The target was a discoidin domain-containing protein from Pedobacter.

Target sequence: MNMKKVTLKHLVCSFMLLGSISASAQHITEGAKLTGEFPSSNPVENVSKLVDNNLSTKFCIRNVSAMWFKYELAAPVMVTKYTISSANDIPDRDPKAWVLQGSNDELKWKDLDVKKEEKFSSRRVTNTYEFPNTVAYKFYRLNVTESNGASFLQFSEWNLIK

Starting nanobody, numbered sequentially along the chain: QVQLVESGGGLVQAGASLRLSCAASGSIKNGRNNIFGWYRQAPGKQRELVAAIFLYDGNTNYADSVKGRFTISRDRAKNMVYLQMNSLKPEDTAVYYCNFRLRGAGSVEESWGQGTQVTVSS

A model of the two together, with the target as the first chain:
């Protein structure tokens, strides 16, 4: 059970002056497990770099331009927003197209957000994506279907935001 | 839609070799990001990728636990996908599944075979 989400519901005594509490900046991937379909080509560029909150580290894989990445959360959470951050170099390796999917059993997946022609305006930049969703899922899968032209795939961060 | 039928499973002793086959039928396209894969599932565990081969360029990818022992290959003319498994270990015991994944811009479709049992005794 993710106790942080319950705490946010009880901000009854939040004064208007403090209504901008930074709880909304909390990434819900804390305590989550992230896996990828394939291992990275360079061990130091593995999937853990997508959740380390460091834009200077990246996941990178050679000769693969499409693969899935999957979060297993500590408990089901209703997610309506996520971020993807570009890596340090070579924008042709950025994710271009993907399907974000949700599941509670890892067998049946619901398509939640579909992107077909995304670009990142610079290096180490964070794009935010919002989508309608009313279901709490334990598993979220970023199914990348194309890179931006390279035979590589890379990015520095993927985070789920409340 | 792609249909997949696995064969070649069985009971073998540790150290032996075994070759799995997957017969694929239906509309199979050589899109850049289309993949045949072999997955396995041991009792009480989640299904895991073992090996994958990309249809466009024949590029392969392997789980770390099988690198150097297993080889995935494809006979394009026969629409067959193979998994050559050498130096088998008891921990390789699982049901092995053939998978086809079709990826288009913002779309993913998957097909699975029914599986074939591999049992490696010590």

All structures and outcomes described here are computed predictions, and none was measured experimentally.

Given F54Y+N59H, the binder was predicted to bind worse. Both positions lay in CDR2. Tyr54 kept the phenylalanine's packing on target Phe38 but lost that on Val64, while His59 preserved the hydrogen bond to the backbone of target Asn63 and added packing there. The lost hydrophobic contact may have mattered, but the two substitutions could not be judged separately.

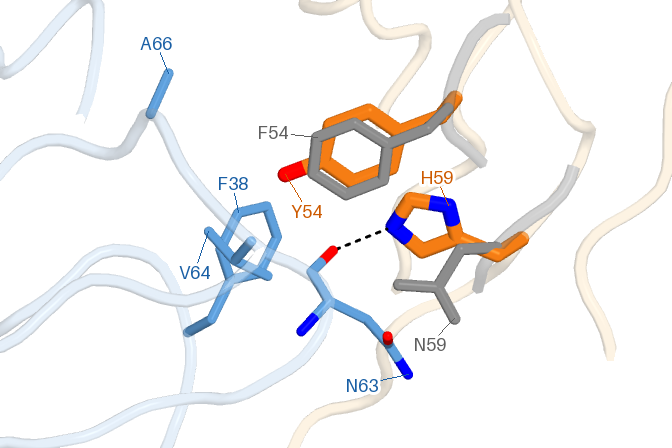
F54Y+N59H near target Phe38, Asn63 and Val64, with old side chains in gray, new ones in orange and target residues in blue. The close-ups each come from a single predicted structure, whose polar contacts are dashed; the text goes by what most predictions agree on, which may be fewer bonds.

The R103K mutant looked like a large step backward in predicted binding. In CDR3, Arg103 had formed a salt bridge with target Glu37, hydrogen-bonded to Asn143 and the Ala66 backbone, and packed on Ala66, Met67 and Thr145. Lysine retained only the salt bridge and the Thr145 contact. Positive charge was apparently insufficient without the broad guanidinium group, which can donate hydrogen bonds in several directions.

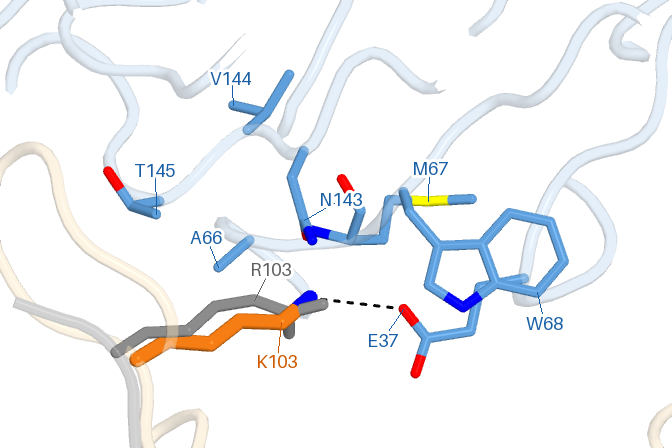
R103K near target Glu37, Ala66, Met67, Asn143 and Thr145.

As for G106R, the modelled binder ended up binding far worse. The backbone of Gly106, in CDR3, had hydrogen-bonded to target Thr145. The mutant could not be placed reliably on the target, so its contacts were unknown, although a long side chain might have hindered the close approach that glycine allowed.

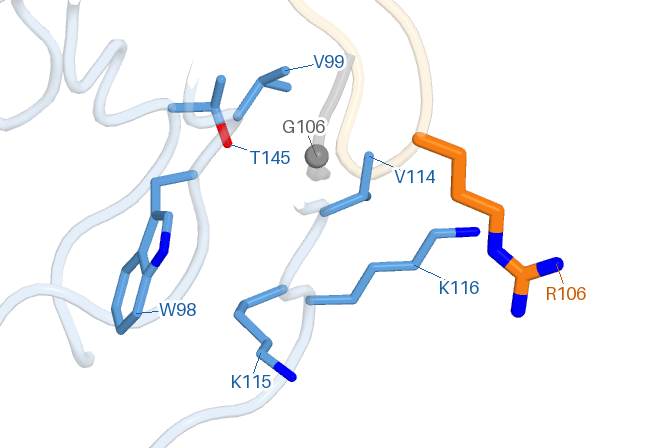
G106R overlaid on the parent's pose, near target Val114, Lys116 and Thr145.

With I35T+N61Y, the binder was expected to bind better, and this mutant became the parent sequence. Ile35 in CDR1 had packed on target Phe38, whereas the smaller, polar threonine made no lasting contact. In CDR2, Tyr61 kept the asparagine's contact with target Phe38 and extended to Pro39. One position thus lost packing and the other gained it, leaving the source of the benefit open.

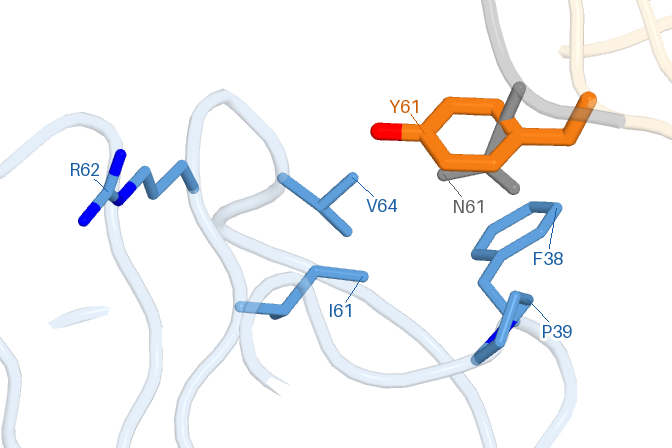
N61Y near target Phe38 and Pro39.

The R101F+R103S mutant appeared to be a severe setback for computed binding. Both CDR3 arginines had formed salt bridges with target Glu37, although Arg101 also lay near the like charge of target Arg141. With both replaced, the model found no dependable binding arrangement. Leaving Glu37 without either partner was a plausible cause, but the pair did not reveal each substitution's share.

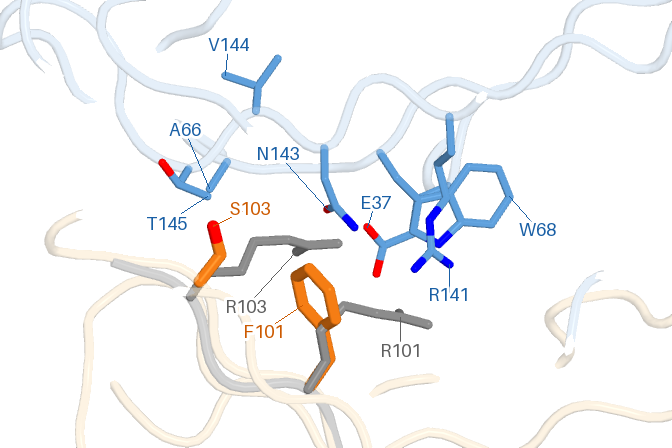
R101F+R103S overlaid on the parent's pose, near target Glu37, Trp68, Arg141 and Asn143.

In the case of Y61N, predicted binding improved, and the reversion was carried forward. Asn61 still packed on target Phe38 but gave up Pro39, while the binder's framework Tyr39 gained a hydrogen bond to target Trp68. The parent sequence now differed from the start only by I35T, so the earlier gain could be assigned to that substitution. Why threonine helped was not evident from its contacts.

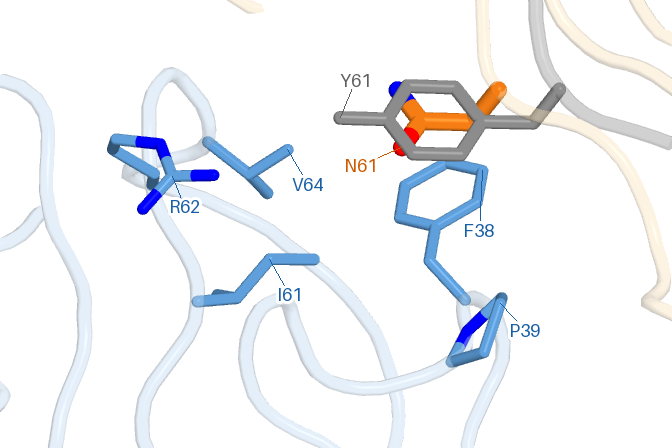
Y61N near target Phe38 and Pro39.

When given D57S+R103A, the binder was predicted to bind much worse. Position 57 in CDR2 had no persistent target contact as either aspartate or serine. Ala103 kept only the packing on target Thr145, losing the Glu37 salt bridge and the Asn143 hydrogen bond. The binder's Tyr39 and Asn59 also lost their hydrogen bonds, suggesting a wider disturbance for which the missing arginine was the likelier cause.

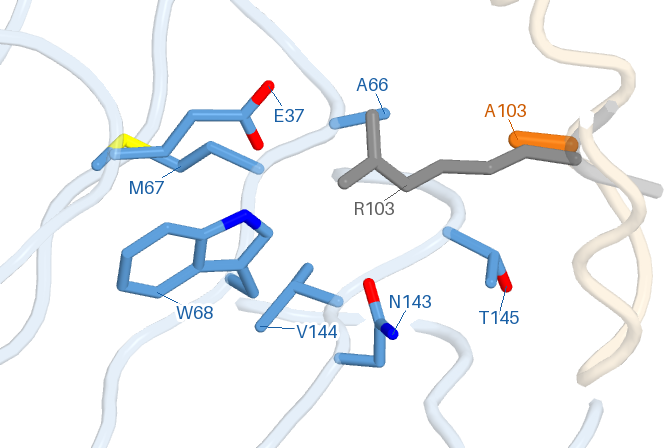
R103A near target Glu37, Met67, Asn143 and Thr145.

The F54Y+G106V mutant looked far weaker in the predictions. Tyr54 this time kept both target Phe38 and Val64 and added a hydrogen bond to the Ala66 backbone. Val106 packed on target Val114 and Lys116, but the backbone bonds from binder positions 104 and 106 to Thr145 disappeared, as did the hold of binder Arg103 on Met67 and Asn143. This suggested that the branched valine had displaced CDR3, though tyrosine could have contributed.

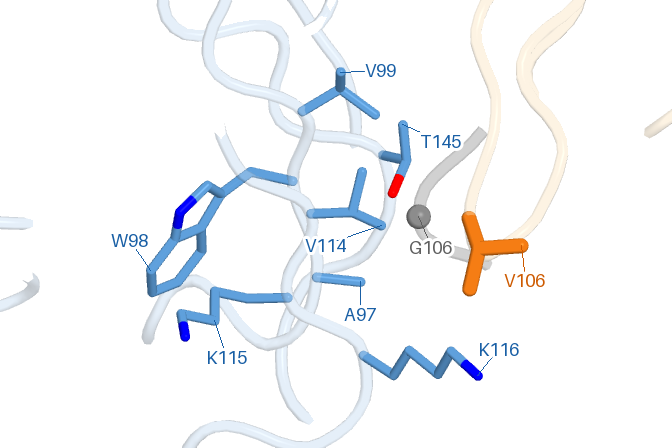
G106V near target Val114, Lys116 and Thr145.

As for R103A alone, the binder ended up with much poorer predicted binding. Alanine only grazed target Thr145 and replaced none of the arginine's polar interactions, and the neighboring binder Gly104 lost its backbone bond to Thr145. The substitution was therefore damaging without D57S, and Arg103 seemed to position the loop as well as make contacts of its own.

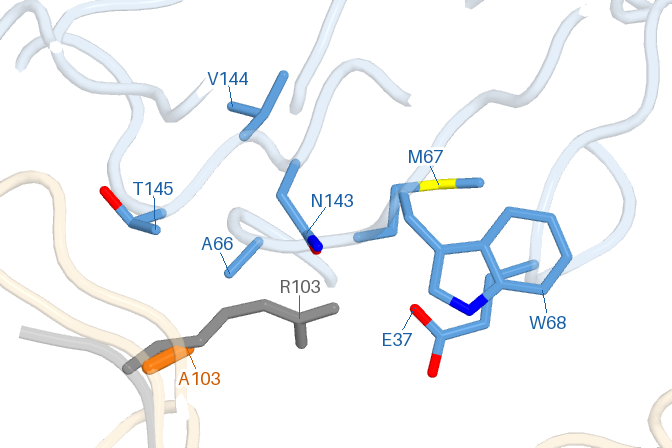
R103A near target Glu37, Ala66, Asn143 and Thr145.

Given N33Q, the binder was expected to bind less well. Asn33 in CDR1 had hydrogen-bonded to both target Ser65 and the Thr145 backbone while packing on Ala66. Glutamine kept the Ser65 and Ala66 contacts but missed Thr145, and the binder's framework Leu49 lost its packing on target Glu37. An extra methylene probably left the amide poorly placed to bridge the two target segments.

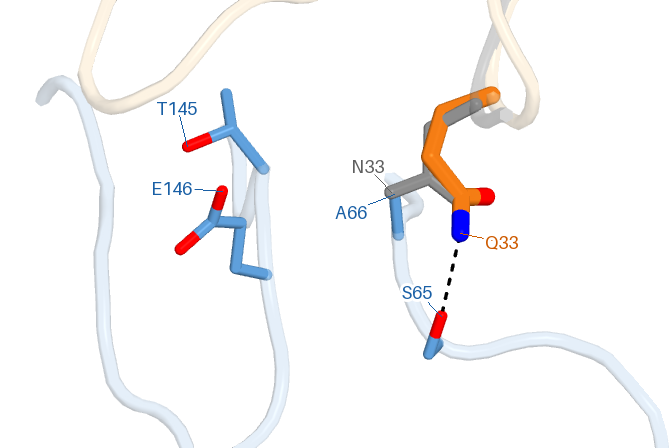
N33Q near target Ser65, Ala66 and Thr145.

The R101F mutant looked like an improvement in modelled binding and became the parent sequence. Phe101 gave up the salt bridge with target Glu37 and packed on Trp68 instead, while binder Val108 gained a contact with target Val99. Aromatic packing and relief of repulsion from target Arg141 probably outweighed the lost ion pair, particularly as binder Arg103 still engaged Glu37. The result also pointed to R103S as the harmful member of the earlier pair.

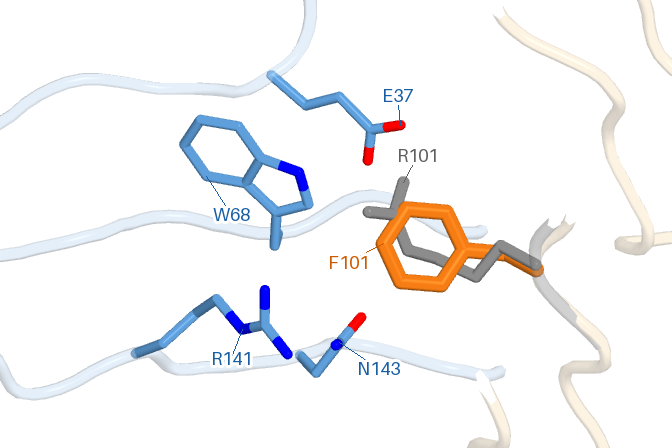
R101F near target Glu37, Trp68 and Arg141.

With N33S+E110I, the binder ended up far worse in predicted affinity. Ser33 kept the bond to the target's Thr145 backbone but no longer reached Ser65 or Ala66. In CDR3, Ile110 scarcely met target Arg141, with which glutamate had formed a salt bridge. Binder Arg103 also lost Met67 and Asn143. Either substitution could have loosened the interface.

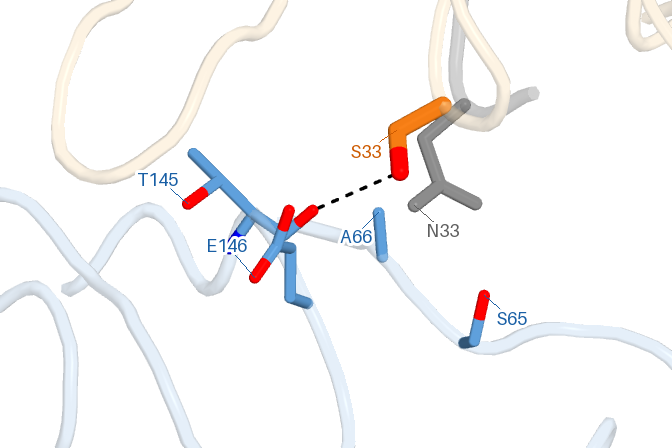
N33S near target Ser65, Ala66 and Thr145.

Once given R103L, the binder was predicted to bind far more weakly, and no trustworthy complex emerged. Leucine offered hydrophobic bulk but could supply neither the salt bridge to target Glu37 nor the hydrogen bond to Asn143. Together with the lysine and alanine mutants, it suggested that the site needed arginine's combination of reach, charge and hydrogen bonding.

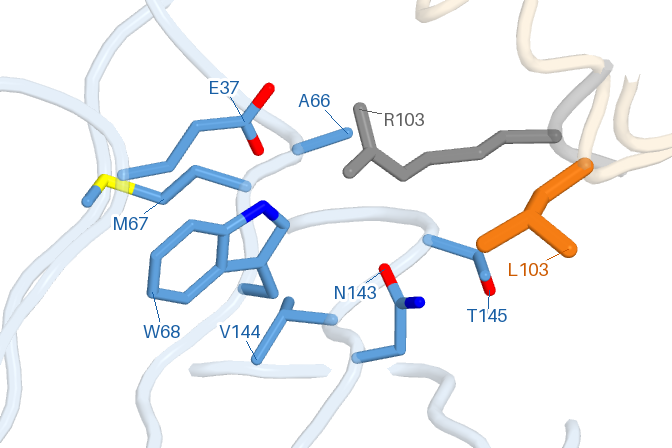
R103L overlaid on the parent's pose, near target Glu37, Met67, Asn143 and Thr145.

The G106N mutant appeared to be a step backward in computed binding. Asn106 packed on target Lys116 but lost the backbone bond to Thr145, which binder Ala105 took up instead. The loop seemed to shift to accommodate the side chain, and the new contacts apparently did not make up for the arrangement that glycine permitted.

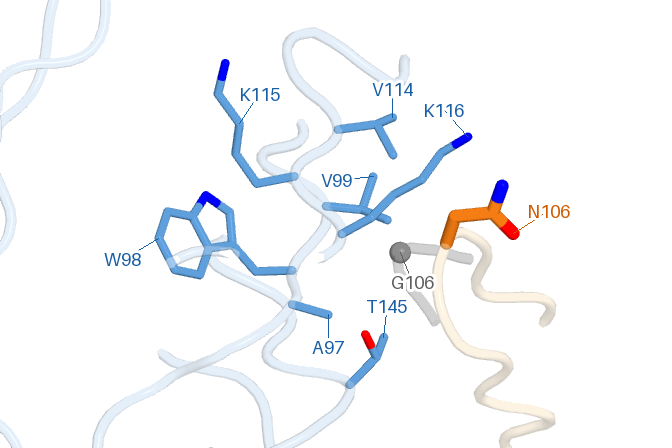
G106N near target Lys116 and Thr145.

As for F101L, modelled binding declined. Leucine made only glancing contact with target Glu37 and Trp68, where phenylalanine had packed against the indole ring. Since both residues were uncharged, the advantage of Phe101 probably came in part from its larger, flat aromatic surface.

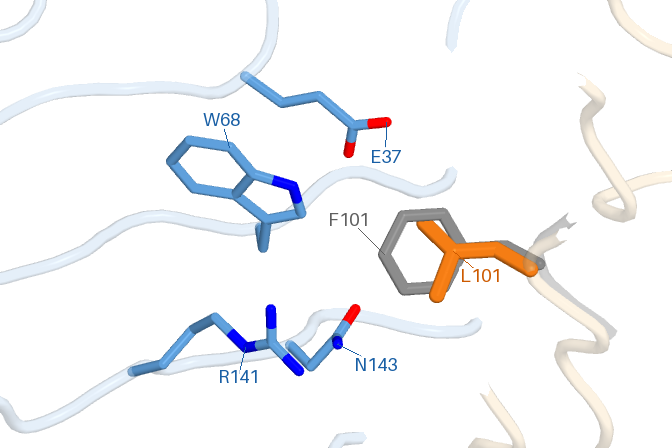
F101L near target Glu37 and Trp68.

Given A105V, the binder was expected to bind about as well as before, and the parent sequence was retained. Ala105 in CDR3 had only brushed target Ala97, Lys116, Thr145 and Glu146, whereas valine packed on Lys116. This peripheral position appeared to tolerate modest bulk without benefiting from it.

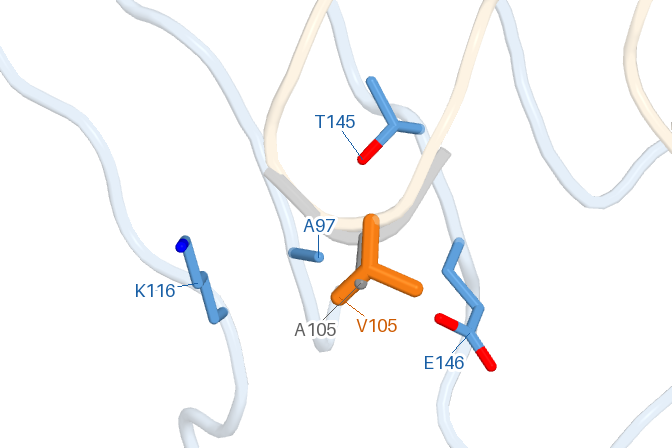
A105V near target Ala97, Lys116, Thr145 and Glu146.

The G106S+E110Q mutant looked weaker in the predictions. Like asparagine, Ser106 packed on target Lys116 and ceded the Thr145 backbone bond to binder Ala105. Gln110 reduced the salt bridge with target Arg141 to a neutral hydrogen bond. Binder Asn33 also lost Ser65, and Arg103 lost Met67 and Asn143. Both a shifted loop and the missing charge were plausible causes.

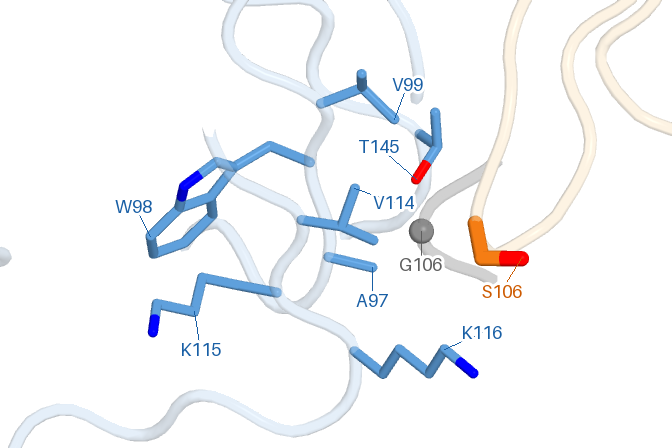
G106S near target Lys116 and Thr145.

The best design overall was I35T+R101F, which had a confidently modelled interface and was predicted to bind far better than the starting nanobody.

Final sequence: QVQLVESGGGLVQAGASLRLSCAASGSIKNGRNNTFGWYRQAPGKQRELVAAIFLYDGNTNYADSVKGRFTISRDRAKNMVYLQMNSLKPEDTAVYYCNFFLRGAGSVEESWGQGTQVTVSS

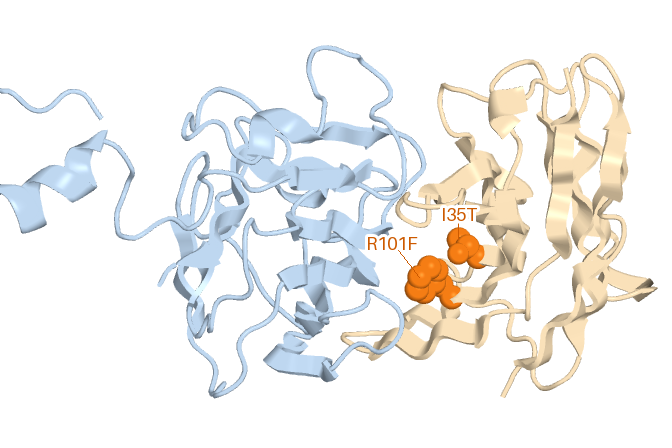
The final complex, with the target in pale blue, the binder in pale orange and the I35T and R101F side chains as orange spheres.

The predictions favored a binder anchored by CDR3. Arg103 engaged target Glu37, Met67, Asn143 and Thr145, and no replacement tried was tolerated. Gly104 and Gly106 bonded to Thr145 through their backbones, and every mutant with a side chain at 106 fared worse. Position 101 was best served by an aromatic ring against target Trp68, in preference to leucine or a positive charge near Arg141. That target arginine was paired with binder Glu110, which seemed worth keeping, although it was never changed alone.

Outside CDR3, the models favored the short amide of Asn33 between target Ser65 and Thr145, threonine over isoleucine at 35, and asparagine over tyrosine at 61. Binder Leu49, Ala52 and Phe54 packed around target Phe38, and both mutants containing Tyr54 did worse, though each carried another substitution. Framework Tyr39 and Gln46 added hydrogen bonds, the former to target Glu37 and Trp68 and the latter to Glu72 and Glu106. Extra packing on target Lys116 brought no predicted gain, and the changes most clearly to be avoided were those that removed Arg103 or disturbed the loop's fit against Thr145.